Scientist: The target is bS6, a protein of the small ribosomal subunit, here from Elusimicrobiaceae; the chain may be only one domain of it. The binder is a nanobody, and both chains are numbered sequentially from their first residue.

Target: MRTYESVLIVKPQLSDGEVGEFVTKAKELITKNGGEVISEEKLGRRKFTHEVNHVRDGFYLYLKFKAEPKFVKVFEDALKLNEKVLRSMTMVAVEVKVKPAPVVAK

Starting nanobody: QVQLQESGGGLVQAGGSLRLSCAASGYTSNLGRMGWYRQAPGKEREFVAAILIWGVTKYADSVKGRFTISRDNAKNTVYLQMNSLKPEDTAVYYCAASYSRGGYSAYWGQGTQVTVSS

A model of the two together, with the target as the first chain:
Amino acid sequence: MRTYESVLIVKPQLSDGEVGEFVTKAKELITKNGGEVISEEKLGRRKFTHEVNHVRDGFYLYLKFKAEPKFVKVFEDALKLNEKVLRSMTMVAVEVKVKPAPVVAK
Amino acid sequence: QVQLQESGGGLVQAGGSLRLSCAASGYTSNLGRMGWYRQAPGKEREFVAAILIWGVTKYADSVKGRFTISRDNAKNTVYLQMNSLKPEDTAVYYCAASYSRGGYSAYWGQGTQVTVSS
Repeated sequence: MRTYESVLIVKPQLSDGEVGEFVTKAKELITKNGGEVISEEKLGRRKFTHEVNHVRDGFYLYLKFKAEPKFVKVFEDALKLNEKVLRSMTMVAVEVKVKPAPVVAK
Repeated sequence: QVQLQESGGGLVQAGGSLRLSCAASGYTSNLGRMGWYRQAPGKEREFVAAILIWGVTKYADSVKGRFTISRDNAKNTVYLQMNSLKPEDTAVYYCAASYSRGGYSAYWGQGTQVTVSS
């Protein structure tokens, strides 16, 4: 299991409800494949500068999750087939080893 | 593999500013995530800021509004502008990077000391 971060750009015309449904389905794909969603963030509508030619206007989404490395291709392939997705990119998250002083719970 | 070198640390008075740099060398294609982490004496290393693909930035709550991460792709360099510094910002600051497209590993620099005096 490794931690990953994905940035997704979806069609800007999607309603808030449609974005919510998309995010729910993306999370379900992660969990069905044995992964764990750590966080999500709806980053909103953005426009990149012209110096990055593969980036367009869109609704930007962020997902942080744990998964087996093999899942990354499964996830990206599924996103490529989804008509709502304009771009996606998944990166290895930089984990800090958080060993909180354990609260000795009973 | 990428190699990361931090610079710009030093001693500064509370309320002051510093700008940290992280220069990437070696294999620098497709660095999809670059960021900053810090470790104070006796504490765990913690996240500070990251810049992801397509200009997406993320910040720890403790630094929002005071720190700004930016990236110069032509120089393969990431910057951390640290304003309104506080003694609790005292730490070794580490640069970290990972490749896009489901990359395999995260890579770390050696760190640069930031000391904020009262």

What does the binding site look like?

Colleague: It is mostly the face of a β-sheet, with a greasy middle: Val7, Ile9, Leu43, Tyr60, Tyr62, Met89 and Met91. Glu5 and Glu41 add negative charge, and Val94 and Val96 lie in a loop at one side. In the starting model, the nanobody's CDR2 covers the greasy middle, CDR3 runs along target residues 90 to 92, and Arg33 in CDR1 pairs with Glu5. All of this is computed, not measured: a structure prediction model supplies the complexes, and its interface score is the basis for judging each change.

Scientist: The first candidate has two changes in CDR2: valine in place of Ile53 and phenylalanine in place of Trp54. Ile53 touches Val7, Met89 and Met91 on the target; Trp54 covers Val7, Ile9, Arg87, Ser88 and Met89. What happens?

Colleague: The pair is strongly favored by the calculation and becomes the baseline. Both new residues keep the contacts of the old ones, and the backbone of Tyr99 in CDR3 now hydrogen-bonds with that of Val92. Perhaps smaller nonpolar side chains fit this surface with less crowding, but the two changes can't be separated.

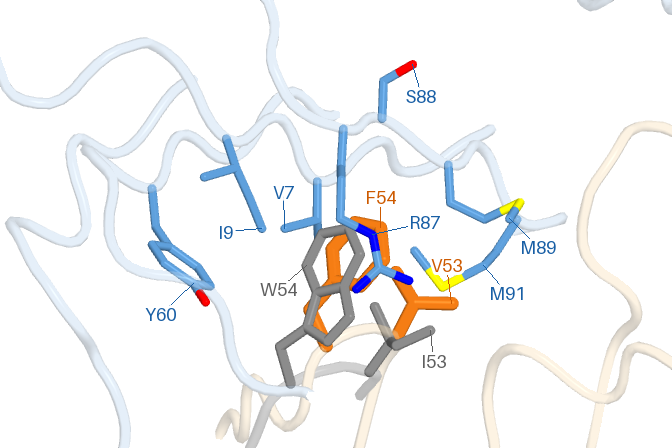
Close-up of valine in place of Ile53 and phenylalanine in place of Trp54, with old side chains gray, new ones orange, and target residues Val7, Ile9, Tyr60, Arg87, Ser88, Met89 and Met91 blue. The close-ups each come from a single predicted structure, whose polar contacts are dashed; some don't hold up in repeat predictions, and the text doesn't count them.

Scientist: Next, isoleucine in place of Phe54, which holds the contacts Trp54 had. Does the ring matter?

Colleague: Apparently so: predicted affinity is far lower, and the baseline stands. The binder shifts in the model, and Ile54 meets Val7, Phe48 and Tyr60 instead. Isoleucine is just as greasy, so the likely loss is the flat aromatic ring.

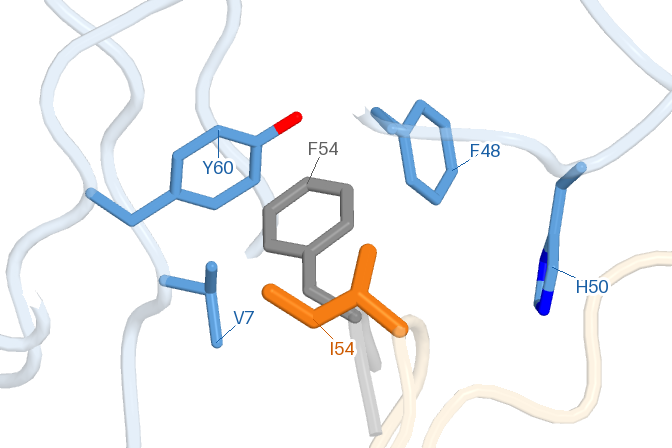
Close-up of isoleucine in place of Phe54, the old binder laid onto the new pose, with target residues Val7, Phe48, His50 and Tyr60.

Scientist: Then methionine in place of Leu52, also in CDR2. The leucine sits against Val7, Tyr62 and Met91.

Colleague: That is disfavored by the calculation, so Leu52 stays. Met52 still reaches Val7 and Tyr62 but not Met91, and the Tyr99 backbone bond to Val92 disappears. Methionine is nonpolar too, but longer and more flexible, which may make it a looser fit.

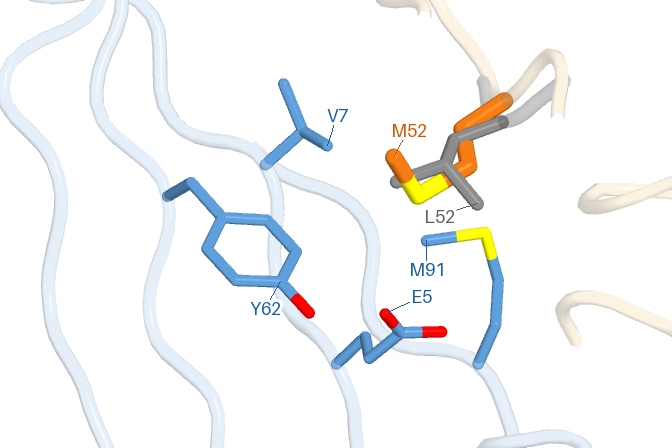
Close-up of methionine in place of Leu52, with target residues Glu5, Val7, Tyr62 and Met91.

Scientist: The next candidate puts aspartate in place of Phe54 and leucine in place of Arg101. Arg101, in CDR3, lies against Met89, and its backbone hydrogen-bonds with that of Thr90.

Colleague: Predicted affinity is much lower, and neither change is kept. The model finds no placement it trusts, so there are no contacts to read. A negative charge where Phe54 met a mostly nonpolar surface is a plausible cause, though the leucine may contribute.

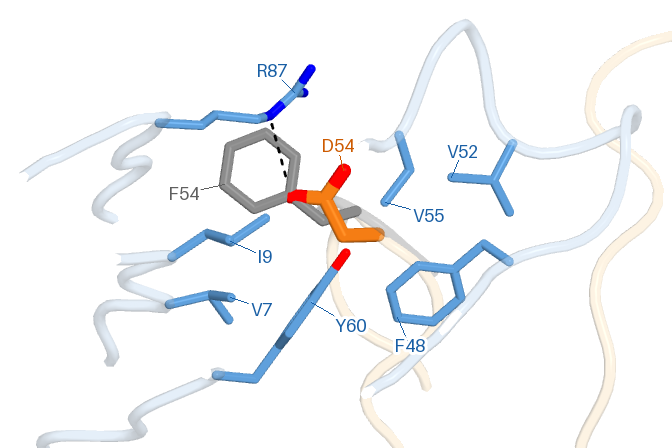
Close-up of aspartate in place of Phe54, with target residues Val7, Ile9, Phe48, Val52, Val55, Tyr60 and Arg87.

Scientist: What about histidine in place of Arg33, together with serine in place of Tyr104? Arg33 forms a salt bridge with Glu5 and also touches Met91 and Val94. Tyr104, in CDR3, lies against Arg2 and hydrogen-bonds to it through its own backbone.

Colleague: The calculation disfavors the pair, and the baseline is unchanged. His33 keeps a hydrogen bond to Glu5 and contact with Val94, while Ser104 hardly reaches the target. Tyr37, Ser98 and Tyr99 each lose a contact as well. Both new side chains are smaller and cover less, but the share of each is unknown.

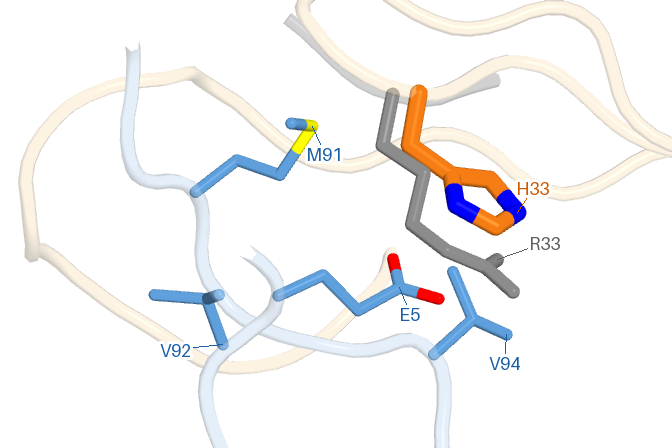
Close-up of histidine in place of Arg33, with target residues Glu5, Met91, Val92 and Val94.

Scientist: Now isoleucine in place of Val53, which restores the starting residue, plus methionine in place of Ser100. Val53 touches Val7, Met89 and Met91; Ser100, in CDR3, touches Met89.

Colleague: Predicted affinity falls a long way, and both changes are dropped. The two new residues touch just what the old ones did, but bonds from Tyr37 to Val94 and from Tyr99 to Val92 are lost. Extra bulk at one or both positions may be hard to accommodate.

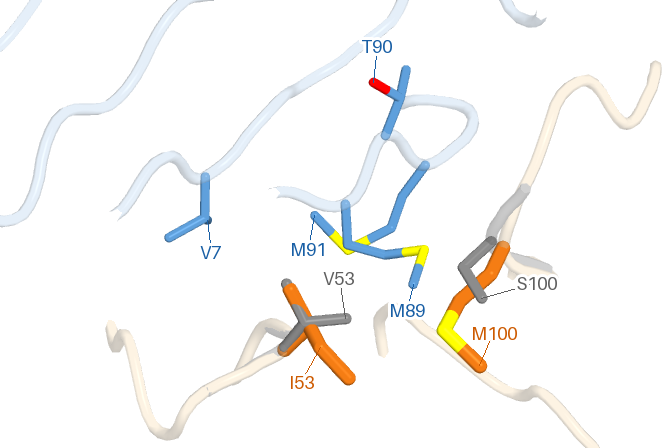
Close-up of isoleucine in place of Val53 and methionine in place of Ser100, with target residues Val7, Met89, Thr90 and Met91.

Scientist: Alanine in place of Leu52 comes next, with arginine in place of Gly103. That glycine, in CDR3, only grazes Tyr4 and Val92.

Colleague: This one is strongly disfavored, and the baseline stays put. No reliable pose emerges, so the contacts explain nothing. The candidate both shrinks a greasy side chain and adds a large charged one, and either could do harm.

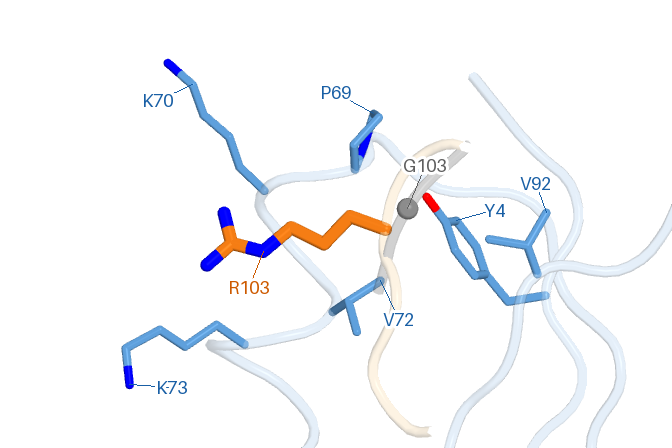
Close-up of arginine in place of Gly103, with target residues Tyr4, Pro69, Lys70, Val72, Lys73 and Val92.

Scientist: And serine in place of Leu52, with nothing else changed? The leucine still covers Val7, Tyr62 and Met91.

Colleague: Predicted affinity is again far lower, and Leu52 remains. The model offers no dependable pose here either. Serine is small and polar, so it probably can't replace leucine's nonpolar contact.

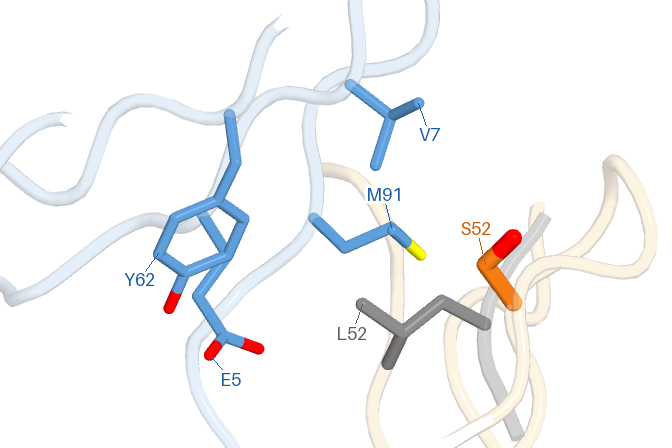
Close-up of serine in place of Leu52, with target residues Glu5, Val7, Tyr62 and Met91.

Scientist: Consider glycine in place of Arg101. The arginine's side chain rests on Met89, and its backbone bonds with Thr90.

Colleague: The change is favored by the calculation, so Gly101 joins the baseline. The contact with Met89 goes, but the backbone bond with Thr90 stays. The long, charged side chain seems to have added little beside a nonpolar methionine.

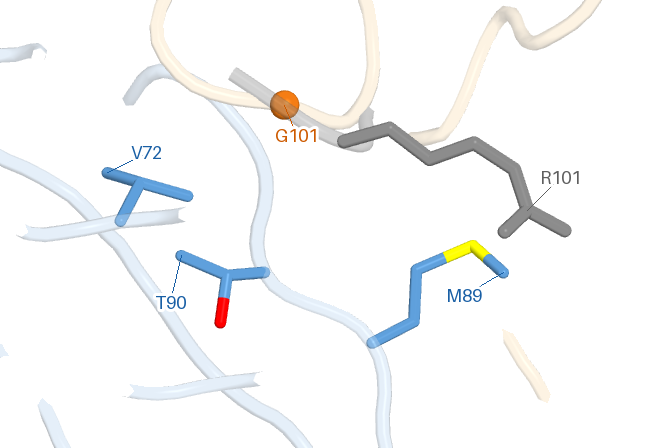
Close-up of glycine in place of Arg101, with target residues Val72, Met89 and Thr90.

Scientist: Tryptophan in place of Lys58, at the end of CDR2, is next. The lysine makes a salt bridge with Glu41 and lies against Tyr62.

Colleague: Predicted affinity drops sharply, and Lys58 is retained. Trp58 touches Leu43 and Tyr62, but the salt bridge is gone, as are the backbone bonds from Tyr99 to Val92 and from Tyr104 to Arg2. Tryptophan has no charge to offer Glu41, which probably counts against it.

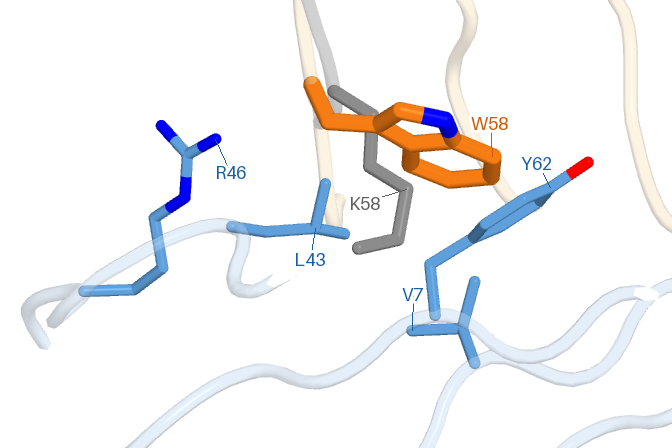
Close-up of tryptophan in place of Lys58, the old binder laid onto the new pose, with target residues Val7, Leu43, Arg46 and Tyr62.

Scientist: How about alanine in place of Ser100, the residue against Met89?

Colleague: It is disfavored, and the serine stays. Ala100 still touches Met89; the only listed loss is a contact between Val56 and Tyr60. That hardly explains the result, though losing the polar hydroxyl may matter.

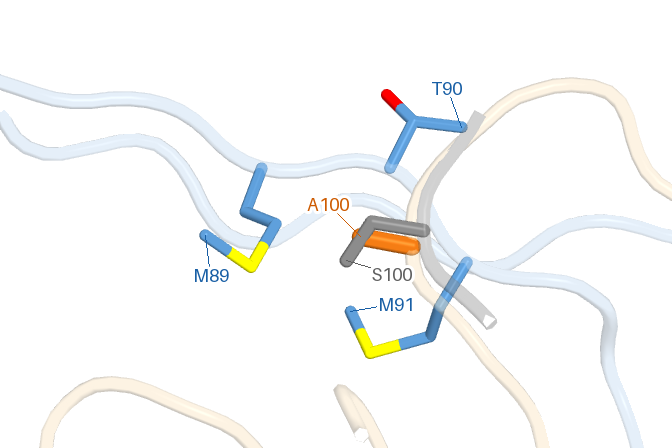
Close-up of alanine in place of Ser100, with target residues Met89, Thr90 and Met91.

Scientist: Two glycines change in the next candidate: histidine in place of Gly101 and isoleucine in place of Gly103. Both bond to the target through their backbones, Gly101 with Thr90 and Gly103 to Tyr4.

Colleague: Predicted affinity is much lower, and both glycines are kept. His101 keeps the bond with Thr90 and touches Met89, while Ile103 meets Pro69 but loses the bond to Tyr4. Tyr99's bond with Val92 goes too. Side chains may crowd this stretch, though the pair doesn't show which one matters more.

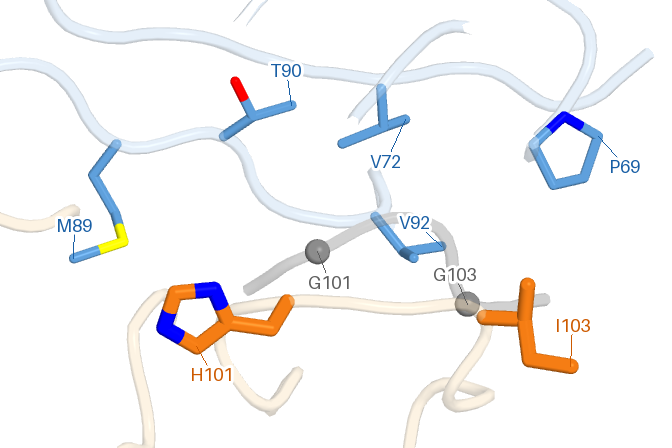
Close-up of histidine in place of Gly101 and isoleucine in place of Gly103, with target residues Pro69, Val72, Met89, Thr90 and Val92.

Scientist: Then arginine in place of Tyr99 and asparagine in place of Ser100. Tyr99 bonds with Val92 through its backbone, and Ser100 touches Met89.

Colleague: The calculation favors this pair, and both changes enter the baseline. Arg99 keeps the backbone bond and Asn100 keeps the contact with Met89, so the contacts don't explain the gain. Asparagine does stay small and polar like serine, but credit can't be divided between the two.

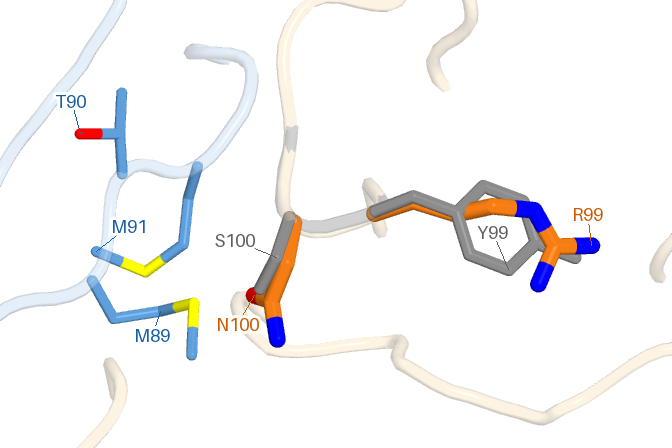
Close-up of arginine in place of Tyr99 and asparagine in place of Ser100, with target residues Met89, Thr90 and Met91.

Scientist: What if glycine goes in place of Asn100, which lies against Met89?

Colleague: Predicted affinity is lower, so Asn100 stays. Gly100 makes only faint contact with the target. Tyr37 loses its hydrogen bond to the backbone of Val94, and Leu52 and Val53 both lose Met91. Glycine has no side chain to do asparagine's work, which is the simplest reading.

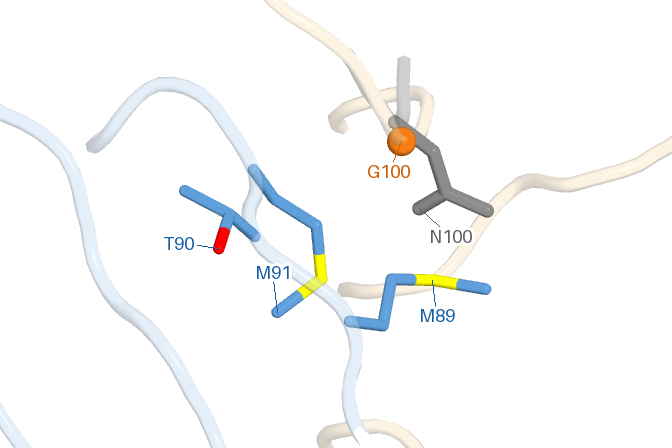
Close-up of glycine in place of Asn100, with target residues Met89, Thr90 and Met91.

Scientist: Back to CDR2, with arginine in place of Leu52. Could a positive charge near Glu5 make up for the leucine's contacts with Val7, Tyr62 and Met91?

Colleague: Not in this model: the change is strongly disfavored, and the leucine is kept. Arg52 does form a salt bridge with Glu5 and still touches Val7 and Tyr62, but Met91 is lost, along with contacts made by Arg33, Tyr37 and Val56. Placing a charge among nonpolar neighbors probably costs more than the new pairing returns.

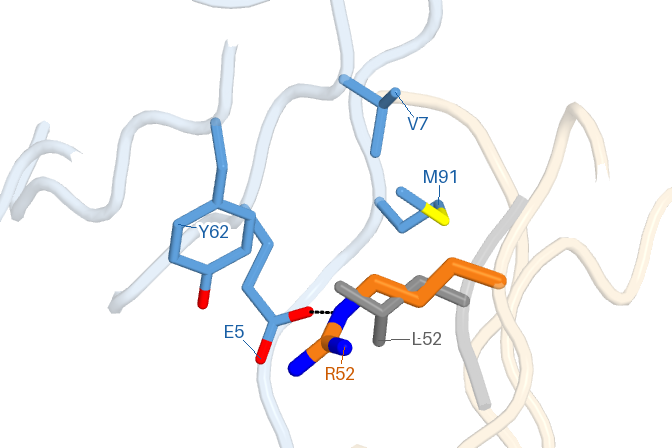
Close-up of arginine in place of Leu52, with target residues Glu5, Val7, Tyr62 and Met91.

Scientist: The next candidate has tyrosine in place of Phe54 and isoleucine in place of Asn100. Phe54 covers Val7, Ile9, Arg87, Ser88 and Met89; Asn100 touches Met89.

Colleague: Predicted affinity is far lower, and the baseline holds. Tyr54 keeps Val7, Ile9 and Met89 but swaps Arg87 and Ser88 for Val55 and Tyr60. Ile100 still touches Met89, and Gly103 loses its bond to Tyr4. Tyrosine's added hydroxyl may suit this greasy patch poorly, and isoleucine gives up asparagine's polarity; their effects can't be told apart.

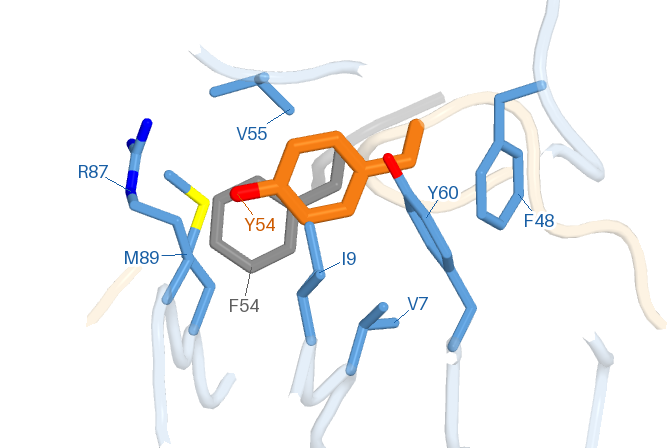
Close-up of tyrosine in place of Phe54, with target residues Val7, Ile9, Phe48, Val55, Tyr60, Arg87 and Met89.

Scientist: Arginine in place of Leu52 returns, now with valine in place of Phe54. The old pair covers the sheet from Tyr62 across to Arg87.

Colleague: The combination is strongly disfavored, and neither change is adopted. The binder shifts. Arg52 pairs with Glu5 and hydrogen-bonds to the backbones of Glu5 and Met89, yet Val54 reaches only Arg87 and Met89. The arginine was already harmful alone in the predictions; valine, lacking a ring, covers less and doesn't rescue it.

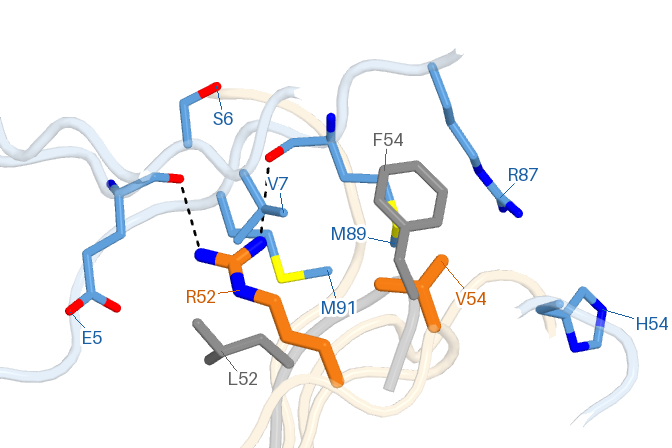
Close-up of valine in place of Phe54 and arginine in place of Leu52, with target residues Glu5, Ser6, Val7, His54, Arg87, Met89 and Met91.

Scientist: And lysine in place of Arg33, with isoleucine in place of Phe54? Arg33 pairs with Glu5 and touches Met91 and Val94; Phe54 has the contacts already described.

Colleague: Predicted affinity is far lower once more, and the baseline doesn't change. Lys33 keeps the salt bridge but none of the arginine's other contacts, Ile54 touches only Met89, and the binder shifts. Isoleucine at 54 did similar damage alone on an earlier baseline, so the lysine's own effect stays unclear.

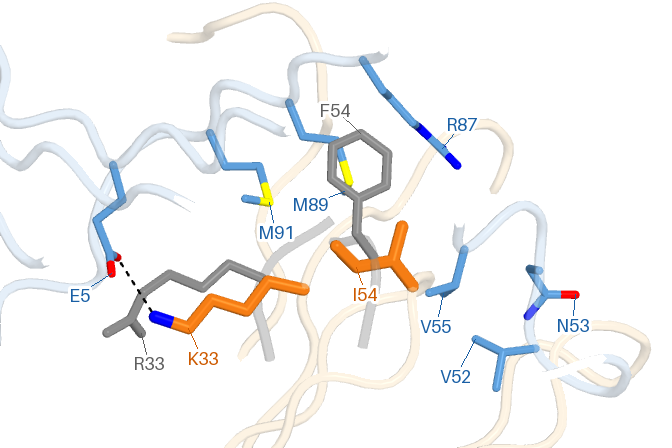
Close-up of isoleucine in place of Phe54 and lysine in place of Arg33, with target residues Glu5, Val52, Asn53, Val55, Arg87, Met89 and Met91.

Scientist: Which design stands as the best, then?

Colleague: The baseline set by the Arg99 and Asn100 pair, which also carries Val53, Phe54 and Gly101. Its predicted affinity is far higher than the starting design's, and the model is confident of the interface. Whether it binds in reality is unknown.

Final nanobody: QVQLQESGGGLVQAGGSLRLSCAASGYTSNLGRMGWYRQAPGKEREFVAAILVFGVTKYADSVKGRFTISRDNAKNTVYLQMNSLKPEDTAVYYCAASRNGGGYSAYWGQGTQVTVSS

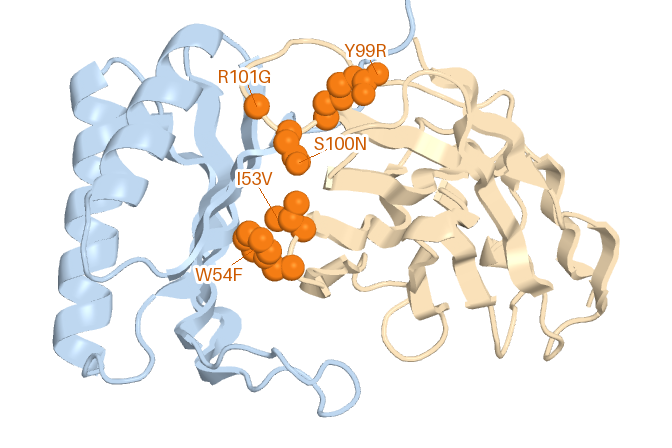
The whole final complex, with the target pale blue, the binder pale orange, and the side chains that differ from the start shown as orange spheres.

Scientist: So what does this target want from a binder?

Colleague: The predictions favor a nonpolar CDR2 center. Position 52 wants leucine: methionine is worse, and serine or arginine far worse, even when the arginine pairs with Glu5. Position 54 wants phenylalanine. Isoleucine alone fails badly there, and aspartate, tyrosine and valine all appear in poor candidates, though always with a second change. Valine looks preferable to isoleucine at 53, but it was never tested alone.

Around that center, charge should match charge. Lys58 opposite Glu41 is worth keeping, since tryptophan there is far worse. Arg33 opposite Glu5 looks valuable too, but its replacements always came with other changes.

In CDR3, the predictions favor a small polar side chain at 100: alanine is worse than serine, and glycine worse than asparagine. Glycine beats arginine at 101, where the backbone bond with Thr90 does the work. Gly103 is best left alone, with the caution that both of its replacements came in pairs. The benefit of Arg99 is likewise unproven by itself.

What to avoid, then, is polar or charged groups in the greasy center, loss of the ring at 54, and bulky side chains along the CDR3 stretch that bonds through its backbone.